The starting design is a 65-residue minibinder that lays one of its strands alongside a strand of its target, autophagy-related protein 1 from Exophiala dermatitidis. All structures and outcomes here come from a structure prediction model, not from measurement, and real binding may differ.

Target sequence: MDSADSQDMIVVHPPPGTRYLSHGFAAHLYVTLDREFVIKRPKGFVGYDDSWDIFRGLVDNERKIYERLGDHDGVIGYRGYDETSGSIQLVCASDGDLTDFIHNRPKPDQTIRSQMMRHIADTLLYIYSRNVAIQDIKTDNVLMHHGMPKICDFTQGILYPLTEKMRDVCPKEVLNRDLLGLGCVLYSIST

Starting binder sequence: LKIKPMTKKEFKELAENNDYEVFFFNEEGKMASFFFKELKEAKKFKKENKDEGTLTLFKIEKNRR

The two are predicted to dock like this:
Amino acid sequence: MDSADSQDMIVVHPPPGTRYLSHGFAAHLYVTLDREFVIKRPKGFVGYDDSWDIFRGLVDNERKIYERLGDHDGVIGYRGYDETSGSIQLVCASDGDLTDFIHNRPKPDQTIRSQMMRHIADTLLYIYSRNVAIQDIKTDNVLMHHGMPKICDFTQGILYPLTEKMRDVCPKEVLNRDLLGLGCVLYSIST
Amino acid sequence: LKIKPMTKKEFKELAENNDYEVFFFNEEGKMASFFFKELKEAKKFKKENKDEGTLTLFKIEKNRR
Repeated sequence: MDSADSQDMIVVHPPPGTRYLSHGFAAHLYVTLDREFVIKRPKGFVGYDDSWDIFRGLVDNERKIYERLGDHDGVIGYRGYDETSGSIQLVCASDGDLTDFIHNRPKPDQTIRSQMMRHIADTLLYIYSRNVAIQDIKTDNVLMHHGMPKICDFTQGILYPLTEKMRDVCPKEVLNRDLLGLGCVLYSIST
Repeated sequence: LKIKPMTKKEFKELAENNDYEVFFFNEEGKMASFFFKELKEAKKFKKENKDEGTLTLFKIEKNRR
């Protein structure tokens, strides 16, 4: 019997009252049965090897960014934190992500597309006004909730101290990466 | 150990179509996921690559009948 391999296997079960939604690099995603919330649970468990702190750290970074941003119409709703598991609770977007929205639905008319594009750009301005860089702007990380785009997934985001001006502390490379990501998202909506 | 870049769609597809994941990371900060249909394949991969870094085996429970 290969007991070392058996002891190293982690069996991941959906939290009670949820079902499996998807699987990311740092976390598992579950949806509540009423479809109101997504639970984002970092990989790893209490009492496991300290090497799992990487996943906790990524989801904690995302949590701190949601807490910095607060409620905003362009950011997916953050509703809770479970310290034991490191899980965060997010609003479940009604219409999935923007990639699926673009590919699986008729193209909205130009007025709606322009409104979506403006809303996403305005949201990036807001996020930067809170001294946050995103670093992972793509259509997969824009959710559609009742016709409104909502930015999500801040695991790669950067929190800058609010005592500093963003122009003084955010490297040009970081800003340019976010602007490129924004441009790609806007292009995907426009075509 | 060869690590290939993967789109989010490709990652999601592999995760959906497989039941086991071996997650790799090392001291250089390299990280990757590898997916397998059979436990035996996942265990073999973990054993064969044990000297490359830290490998952790997950069984992914989905909403199955």

The binder's third strand and the loop after it make backbone hydrogen bonds, through Leu57, Lys59 and Glu61, to the target's Ile10 and Val12. In the binder's first helix, Phe11 and Ala15 rest against the target's His23, while Lys8 reaches the target's Asp140 and Asn141. The binder's first strand contributes Glu21, beside the target's His23 and Lys43, and Phe23, against the target's Phe25 and Phe55. Every edit is made in the binder, and each trial is compared with the current lead, the best design so far.

Trial 1 changes Glu21 to Gly, and computed binding goes down. The glutamate hydrogen-bonds to the target's His23 and forms a salt bridge with its Lys43. Glycine can do neither, and it also tends to destabilize a strand. The variant has no reliable pose, so these explanations are inferred from the old contacts.

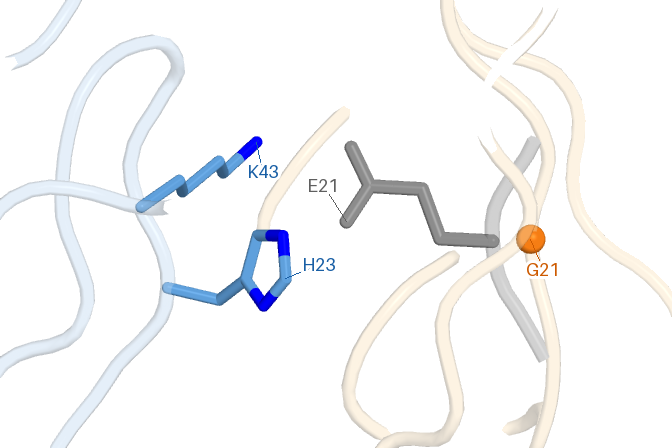
Glu21 to Gly, overlaid on the earlier pose near the target's His23 and Lys43, with the old side chain in gray, the new residue in orange and target residues in blue. These views use one predicted model apiece and draw its polar contacts as dashes; the description keeps to bonds found in a majority of the models.

Trial 2 combines Phe11 to Met, Glu21 to Met, Leu39 to Ser and Lys47 to Arg. Together they are predicted to impair binding. Phe11 lies against the target's His23, Gly24 and Phe25, whereas Leu39 and Lys47, in the second helix, have little or no target contact. Losing the charge at position 21 is a plausible cause, but the edits cannot be separated and the new pose is uncertain.

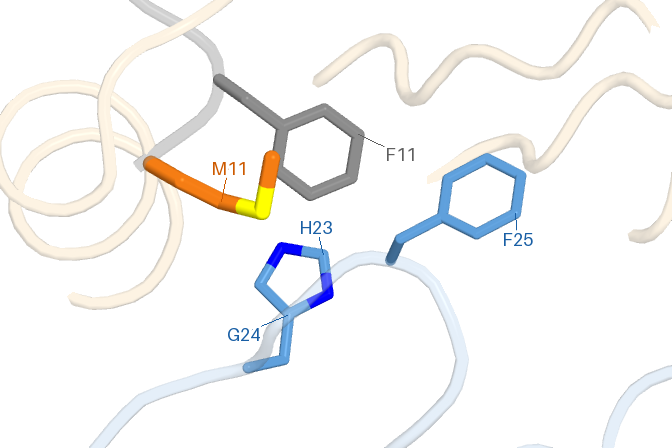
Phe11 to Met, with the target's His23, Gly24 and Phe25.

In trial 3, Leu57 to Tyr is expected to hurt. The leucine packs against the target's Met9 while its backbone pairs with the target's Ile10. A larger, stiffer ring may fit poorly here and disturb that pairing, though there is no dependable pose to confirm it.

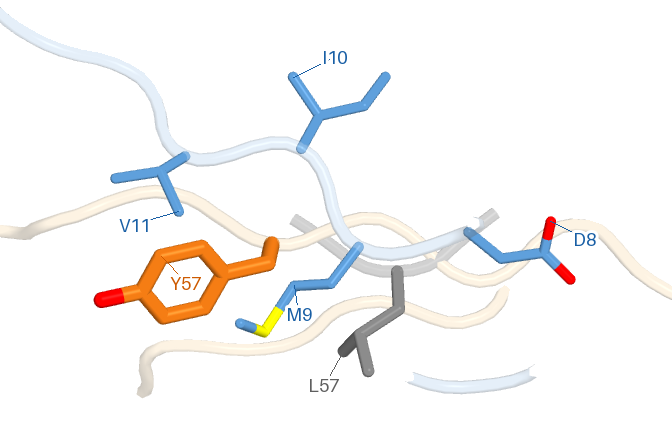
Leu57 to Tyr, overlaid on the earlier pose beside the target's Asp8 through Val11.

Trial 4 tests Glu21 to Trp, and predicted affinity decreases. Tryptophan offers plenty of surface to the target's His23 but no negative charge for its Lys43, and the model cannot place the binder with confidence. Bulk apparently does not replace the acid.

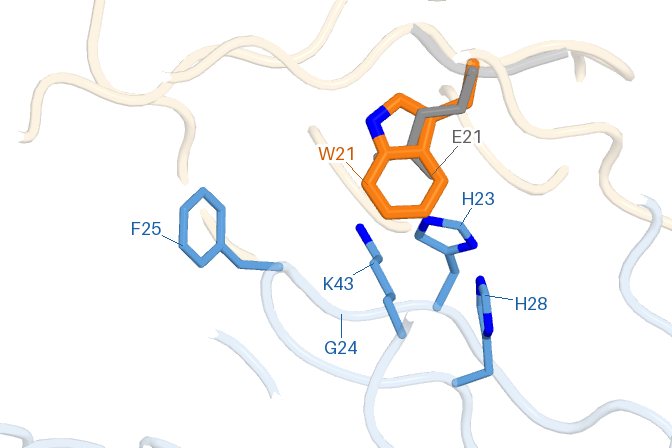
Glu21 to Trp, overlaid on the earlier pose near the target's His23, Phe25, His28 and Lys43.

Trial 5 brings together Phe23 to Leu, Lys43 to Thr, Leu57 to Trp and Lys59 to Arg. The predicted effect is negative, and the pose is unresolved. The original residues touch, respectively, the target's Phe25 and Phe55, its Asp5, its Met9, and its Met9 and Val11. Another large ring at position 57 echoes trial 3, but any of these edits could contribute.

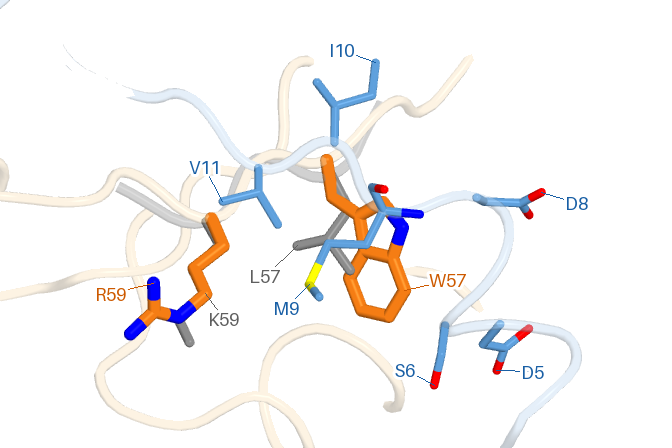
Lys59 to Arg and Leu57 to Trp, near the target's Asp8, Met9, Ile10 and Val11.

With Glu21 to Lys in trial 6, computed binding falls, again without a trustworthy pose. A positive charge replaces the salt-bridge partner of the target's Lys43. Since tiny, bulky and basic replacements all fare worse, the simplest inference is that this site needs the carboxylate they all lack.

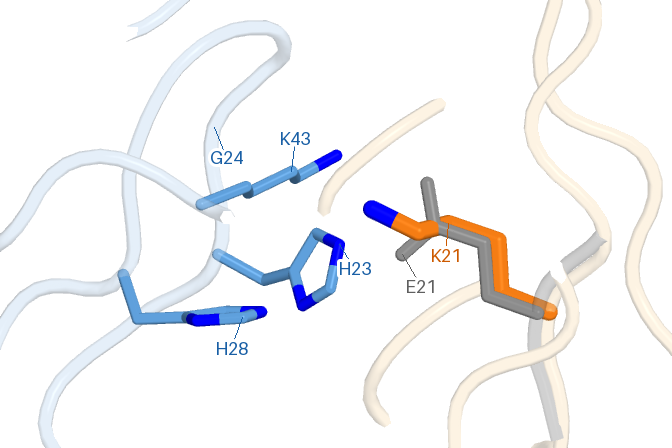
Glu21 to Lys, overlaid on the earlier pose near the target's His23, His28 and Lys43.

Trial 7 changes Thr56 to Ile, which is predicted to improve binding. Threonine in this third-strand position touches the target's Tyr48; isoleucine keeps that contact and also reaches the target's Trp52. Both are beta-branched and suit a strand, but a hydrocarbon group probably suits these aromatic neighbours better than a hydroxyl. Ile56 enters the current lead.

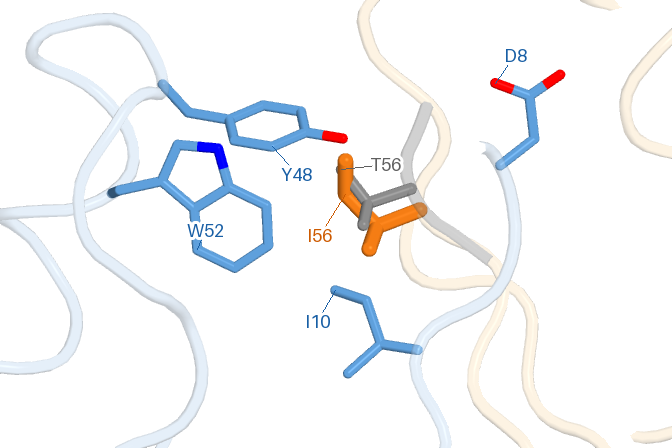
Thr56 to Ile, with the target's Ile10, Tyr48 and Trp52.

Trial 8 makes the edits Glu21 to Gln, Phe23 to Leu, Ile56 to Thr and Asn63 to Leu. Predicted affinity decreases sharply, and no clear pose emerges. The set removes the charge facing the target's Lys43, shrinks the side chain against its Phe25 and Phe55, undoes trial 7 and alters a loop contact with its Arg19. Several losses may be adding up.

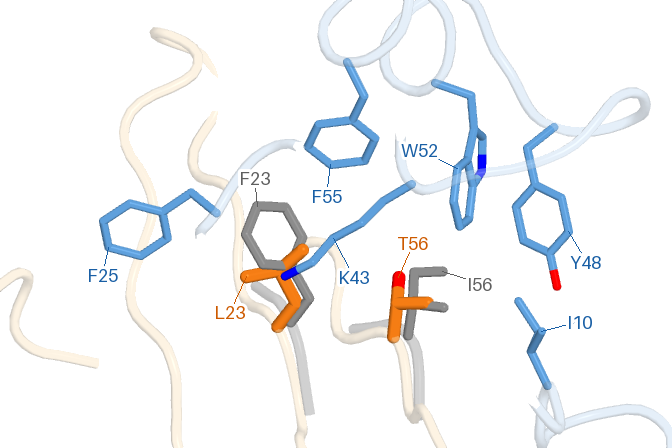
Ile56 to Thr and Phe23 to Leu, overlaid on the earlier pose near the target's Phe25, Tyr48, Trp52 and Phe55.

Trial 9 changes Ala15 to Gly, and computed binding goes up substantially. The alanine, in the first helix, packs against the target's His23; the glycine instead makes a backbone hydrogen bond to the target's Tyr20. The binder's Glu16 now touches that tyrosine too, and its Glu21 gains a hydrogen bond to the target's His28. Glycine usually weakens a helix, but here losing the methyl group may let the helix settle closer. The edit is kept.

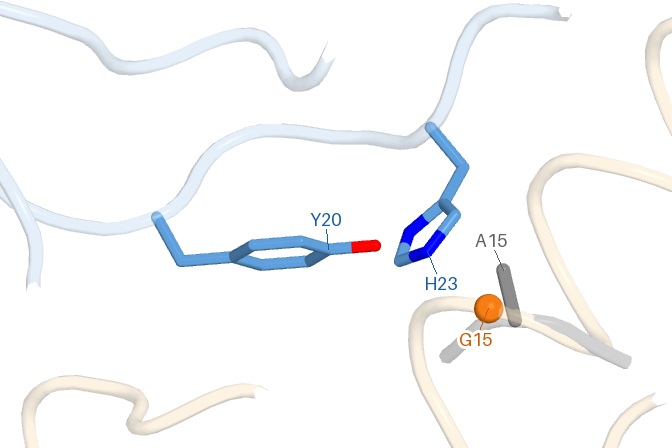
Ala15 to Gly, with the target's Tyr20 and His23.

Trial 10 joins Phe11 to Ile, Glu13 to Lys, Glu16 to Arg and Ile60 to Val. The combination is expected to help. Ile11 preserves the packing on the target's His23, Gly24 and Phe25, so a ring seems unnecessary there. Arg16 trades contact with the target's Tyr20 for a hydrogen bond to the backbone of its Leu21. Val60 gives up the target's Val12 but stays against its Tyr20, His23 and His28, and position 13 makes no lasting contact before or after. No single edit can be credited, and all four carry forward.

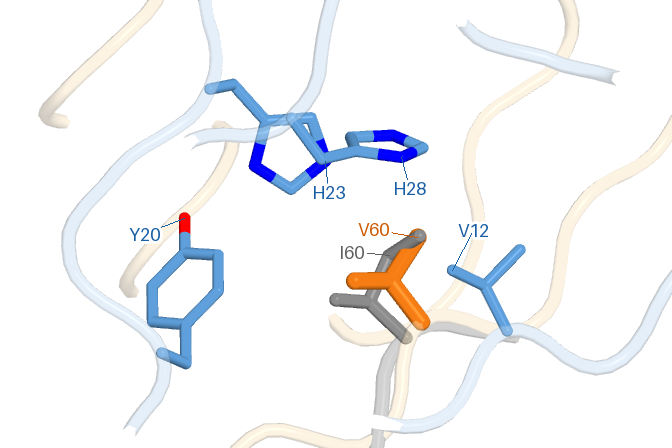
Ile60 to Val, with the target's Val12, Tyr20, His23 and His28.

Trial 11 introduces Lys12 to His, Ser33 to Glu, Leu57 to Glu and Asn63 to Glu. The predicted effect is strongly negative. The pose shifts, and Glu33, in the second strand, forms a salt bridge with the target's Lys43 while the binder's Glu21 loses its own. Glu57 still pairs through its backbone but no longer packs on the target's Met9. His12 and Glu33 both gain hydrogen bonds to the target's His23, a reminder that new contacts need not make up for displaced ones. The current lead stands.

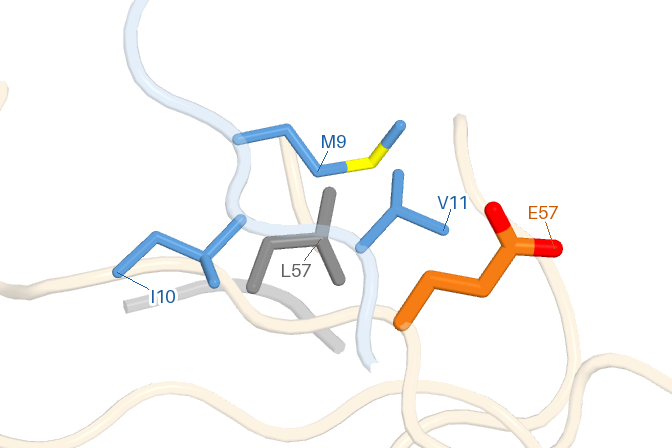
Leu57 to Glu, with the old binder overlaid on the new pose beside the target's Met9, Ile10 and Val11.

Trial 12 applies Lys12 to Gln, Phe25 to Met, Thr54 to Ile and Phe58 to Tyr, and predicted affinity increases. The binder's Ile54 nestles against the target's Phe45, Tyr48 and Trp52, where threonine had no stable contact. Tyr58 retains the ring's packing on the target's Ile10, Val12, Lys43 and Gly44, adds its His28, and hydrogen-bonds to the Gly44 backbone. Gln12 and Met25 touch the target less than their predecessors. The third-strand edits are the likelier source of the gain, though neither is isolated, and the whole set joins the current lead.

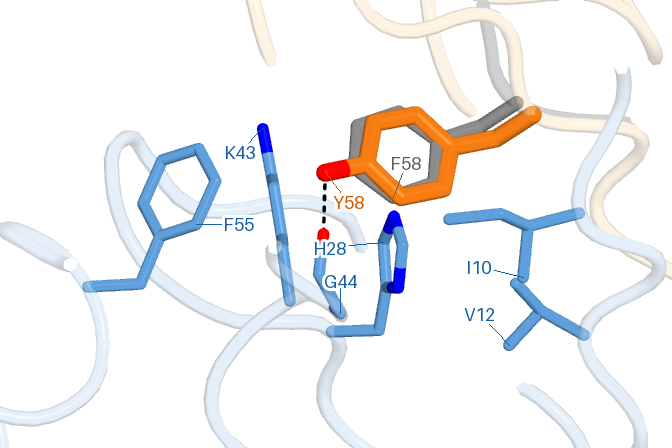
Phe58 to Tyr, with the target's Ile10, Val12, His28, Lys43 and Gly44.

Trial 13 groups Ile11 to Pro, Leu55 to Tyr, Val60 to Ala and Glu61 to Leu. Computed binding goes down steeply, leaving the pose in doubt. Proline may distort the helix where it meets the target's His23 and Phe25, and alanine would fill less of the space by the target's Tyr20, His23 and His28. The other edits fall at the ends of the binder's pairing strand, so the blame cannot be assigned.

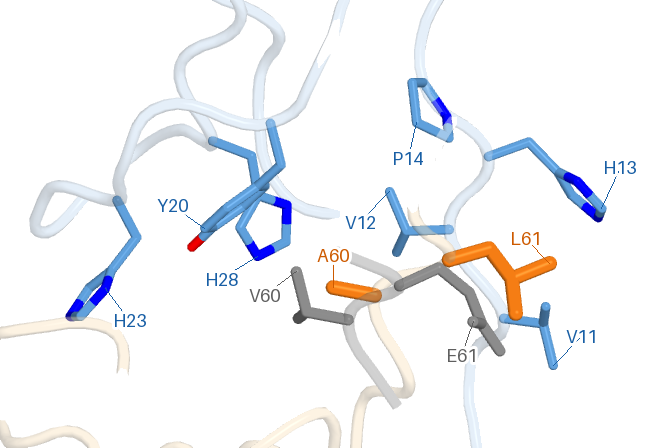
Glu61 to Leu and Val60 to Ala, near the target's Val11, Val12, His13, Tyr20 and His28.

In trial 14, Met31 to Glu, Ser33 to Ala, Leu55 to Lys and Glu61 to Leu are expected to hurt considerably. Met31 packs on the target's Ile54, a poor neighbour for a charge. Glu61 lies along the target's Val11, Val12 and His13, and its replacement recurs from trial 13. Its backbone bond does not itself require glutamate, however, and without a credible pose the cause stays open.

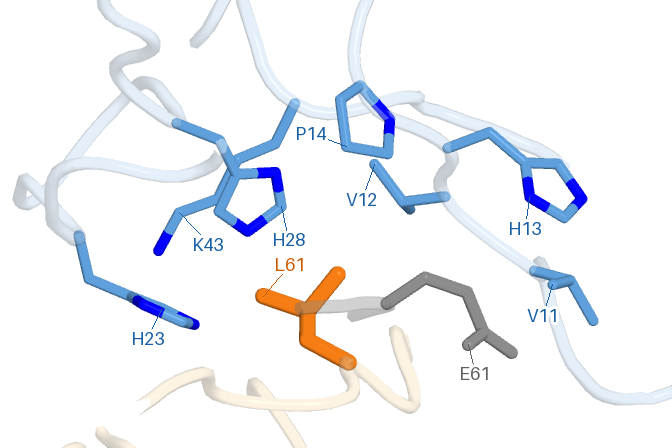
Glu61 to Leu, overlaid on the earlier pose near the target's Val11, Val12 and His13.

Trial 15 combines Leu39 to Phe, Leu57 to Lys, Tyr58 to Arg and Glu61 to Lys. They are predicted to impair binding severely, and the binder's placement is unreliable. Positive charges replace side chains that pack along the target's Met9 through His13, and Arg58 would also lie near the target's Lys43. Lost hydrophobic packing and charge repulsion are both plausible.

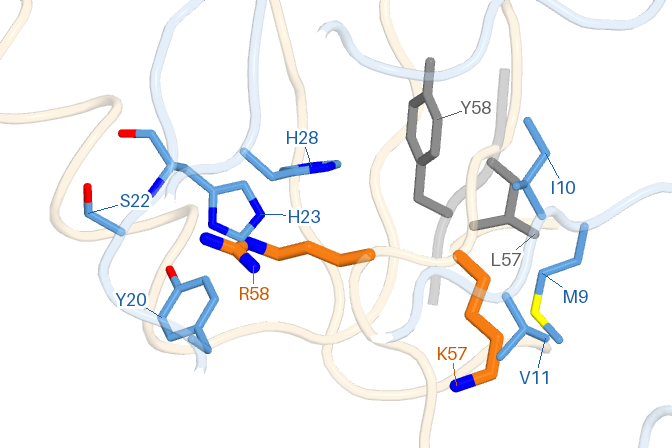
Tyr58 to Arg and Leu57 to Lys, overlaid on the earlier pose near the target's Met9, Ile10, Val11 and His28.

Trial 16 changes Asn63 to Val, and computed binding is essentially unchanged. The asparagine touches the target's Pro14 and Arg19 and hydrogen-bonds to the backbone of its Thr18 and Tyr20, while valine holds no steady contact. Elsewhere the binder's Lys46 gains a salt bridge to the target's Asp8, which may compensate, or the loop contacts may simply matter little. Asn63 stays.

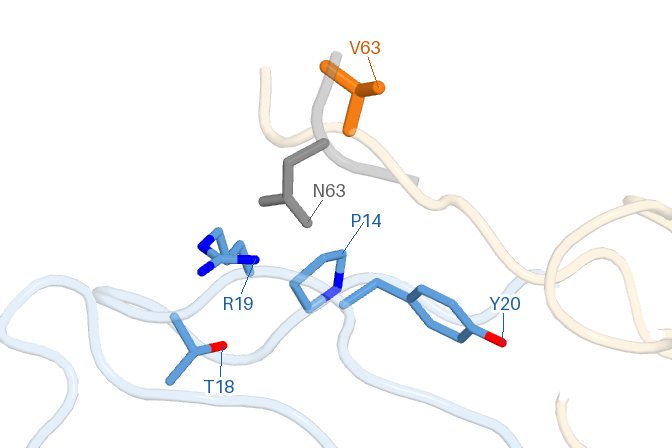
Asn63 to Val, with the target's Pro14, Thr18, Arg19 and Tyr20.

The best design overall is that of trial 12, which carries the edits of trials 7, 9, 10 and 12. It has a confidently modelled interface and is predicted to bind far better than the starting design.

Final binder sequence: LKIKPMTKKEIQKLGRNNDYEVFFMNEEGKMASFFFKELKEAKKFKKENKDEGILILYKVEKNRR

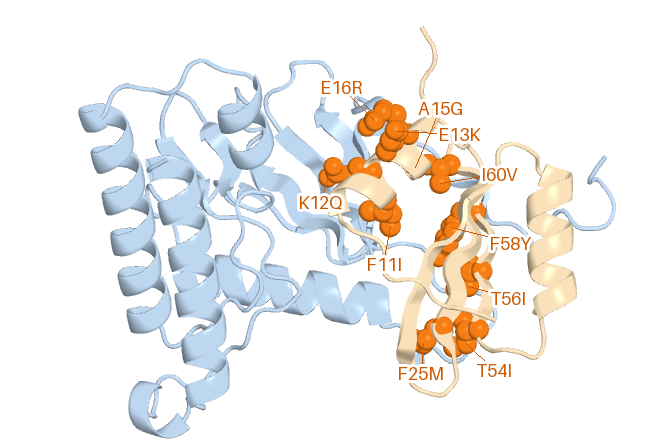
The final complex, with the target in pale blue, the binder in pale orange and side chains that differ from the start as orange spheres.

For this target, the predictions favor a binder strand that pairs with the target's Ile10 through Val12 and carries mostly hydrophobic side chains. Isoleucine at binder position 56, and probably at 54, suits the aromatic patch formed by the target's Phe45, Tyr48 and Trp52. Leucine at 57 fits against the target's Met9. With less direct evidence, tyrosine at binder position 58 and valine at 60 suit the surface around the target's His28.

Beyond that strand, the predictions favor glutamate at binder position 21, facing the target's His23, His28 and Lys43, and glycine at 15, where the helix approaches the target's Tyr20. A hydrophobic side chain at 11 covers the target's His23 and Phe25, while position 63 appears tolerant. The clearest things to avoid are losing the acid at 21 and putting a large ring at 57. Charges at 57 or 58, proline at 11, and replacing the binder's Phe23 or Glu61 are also suspect, though they appear only in combinations predicted to weaken binding.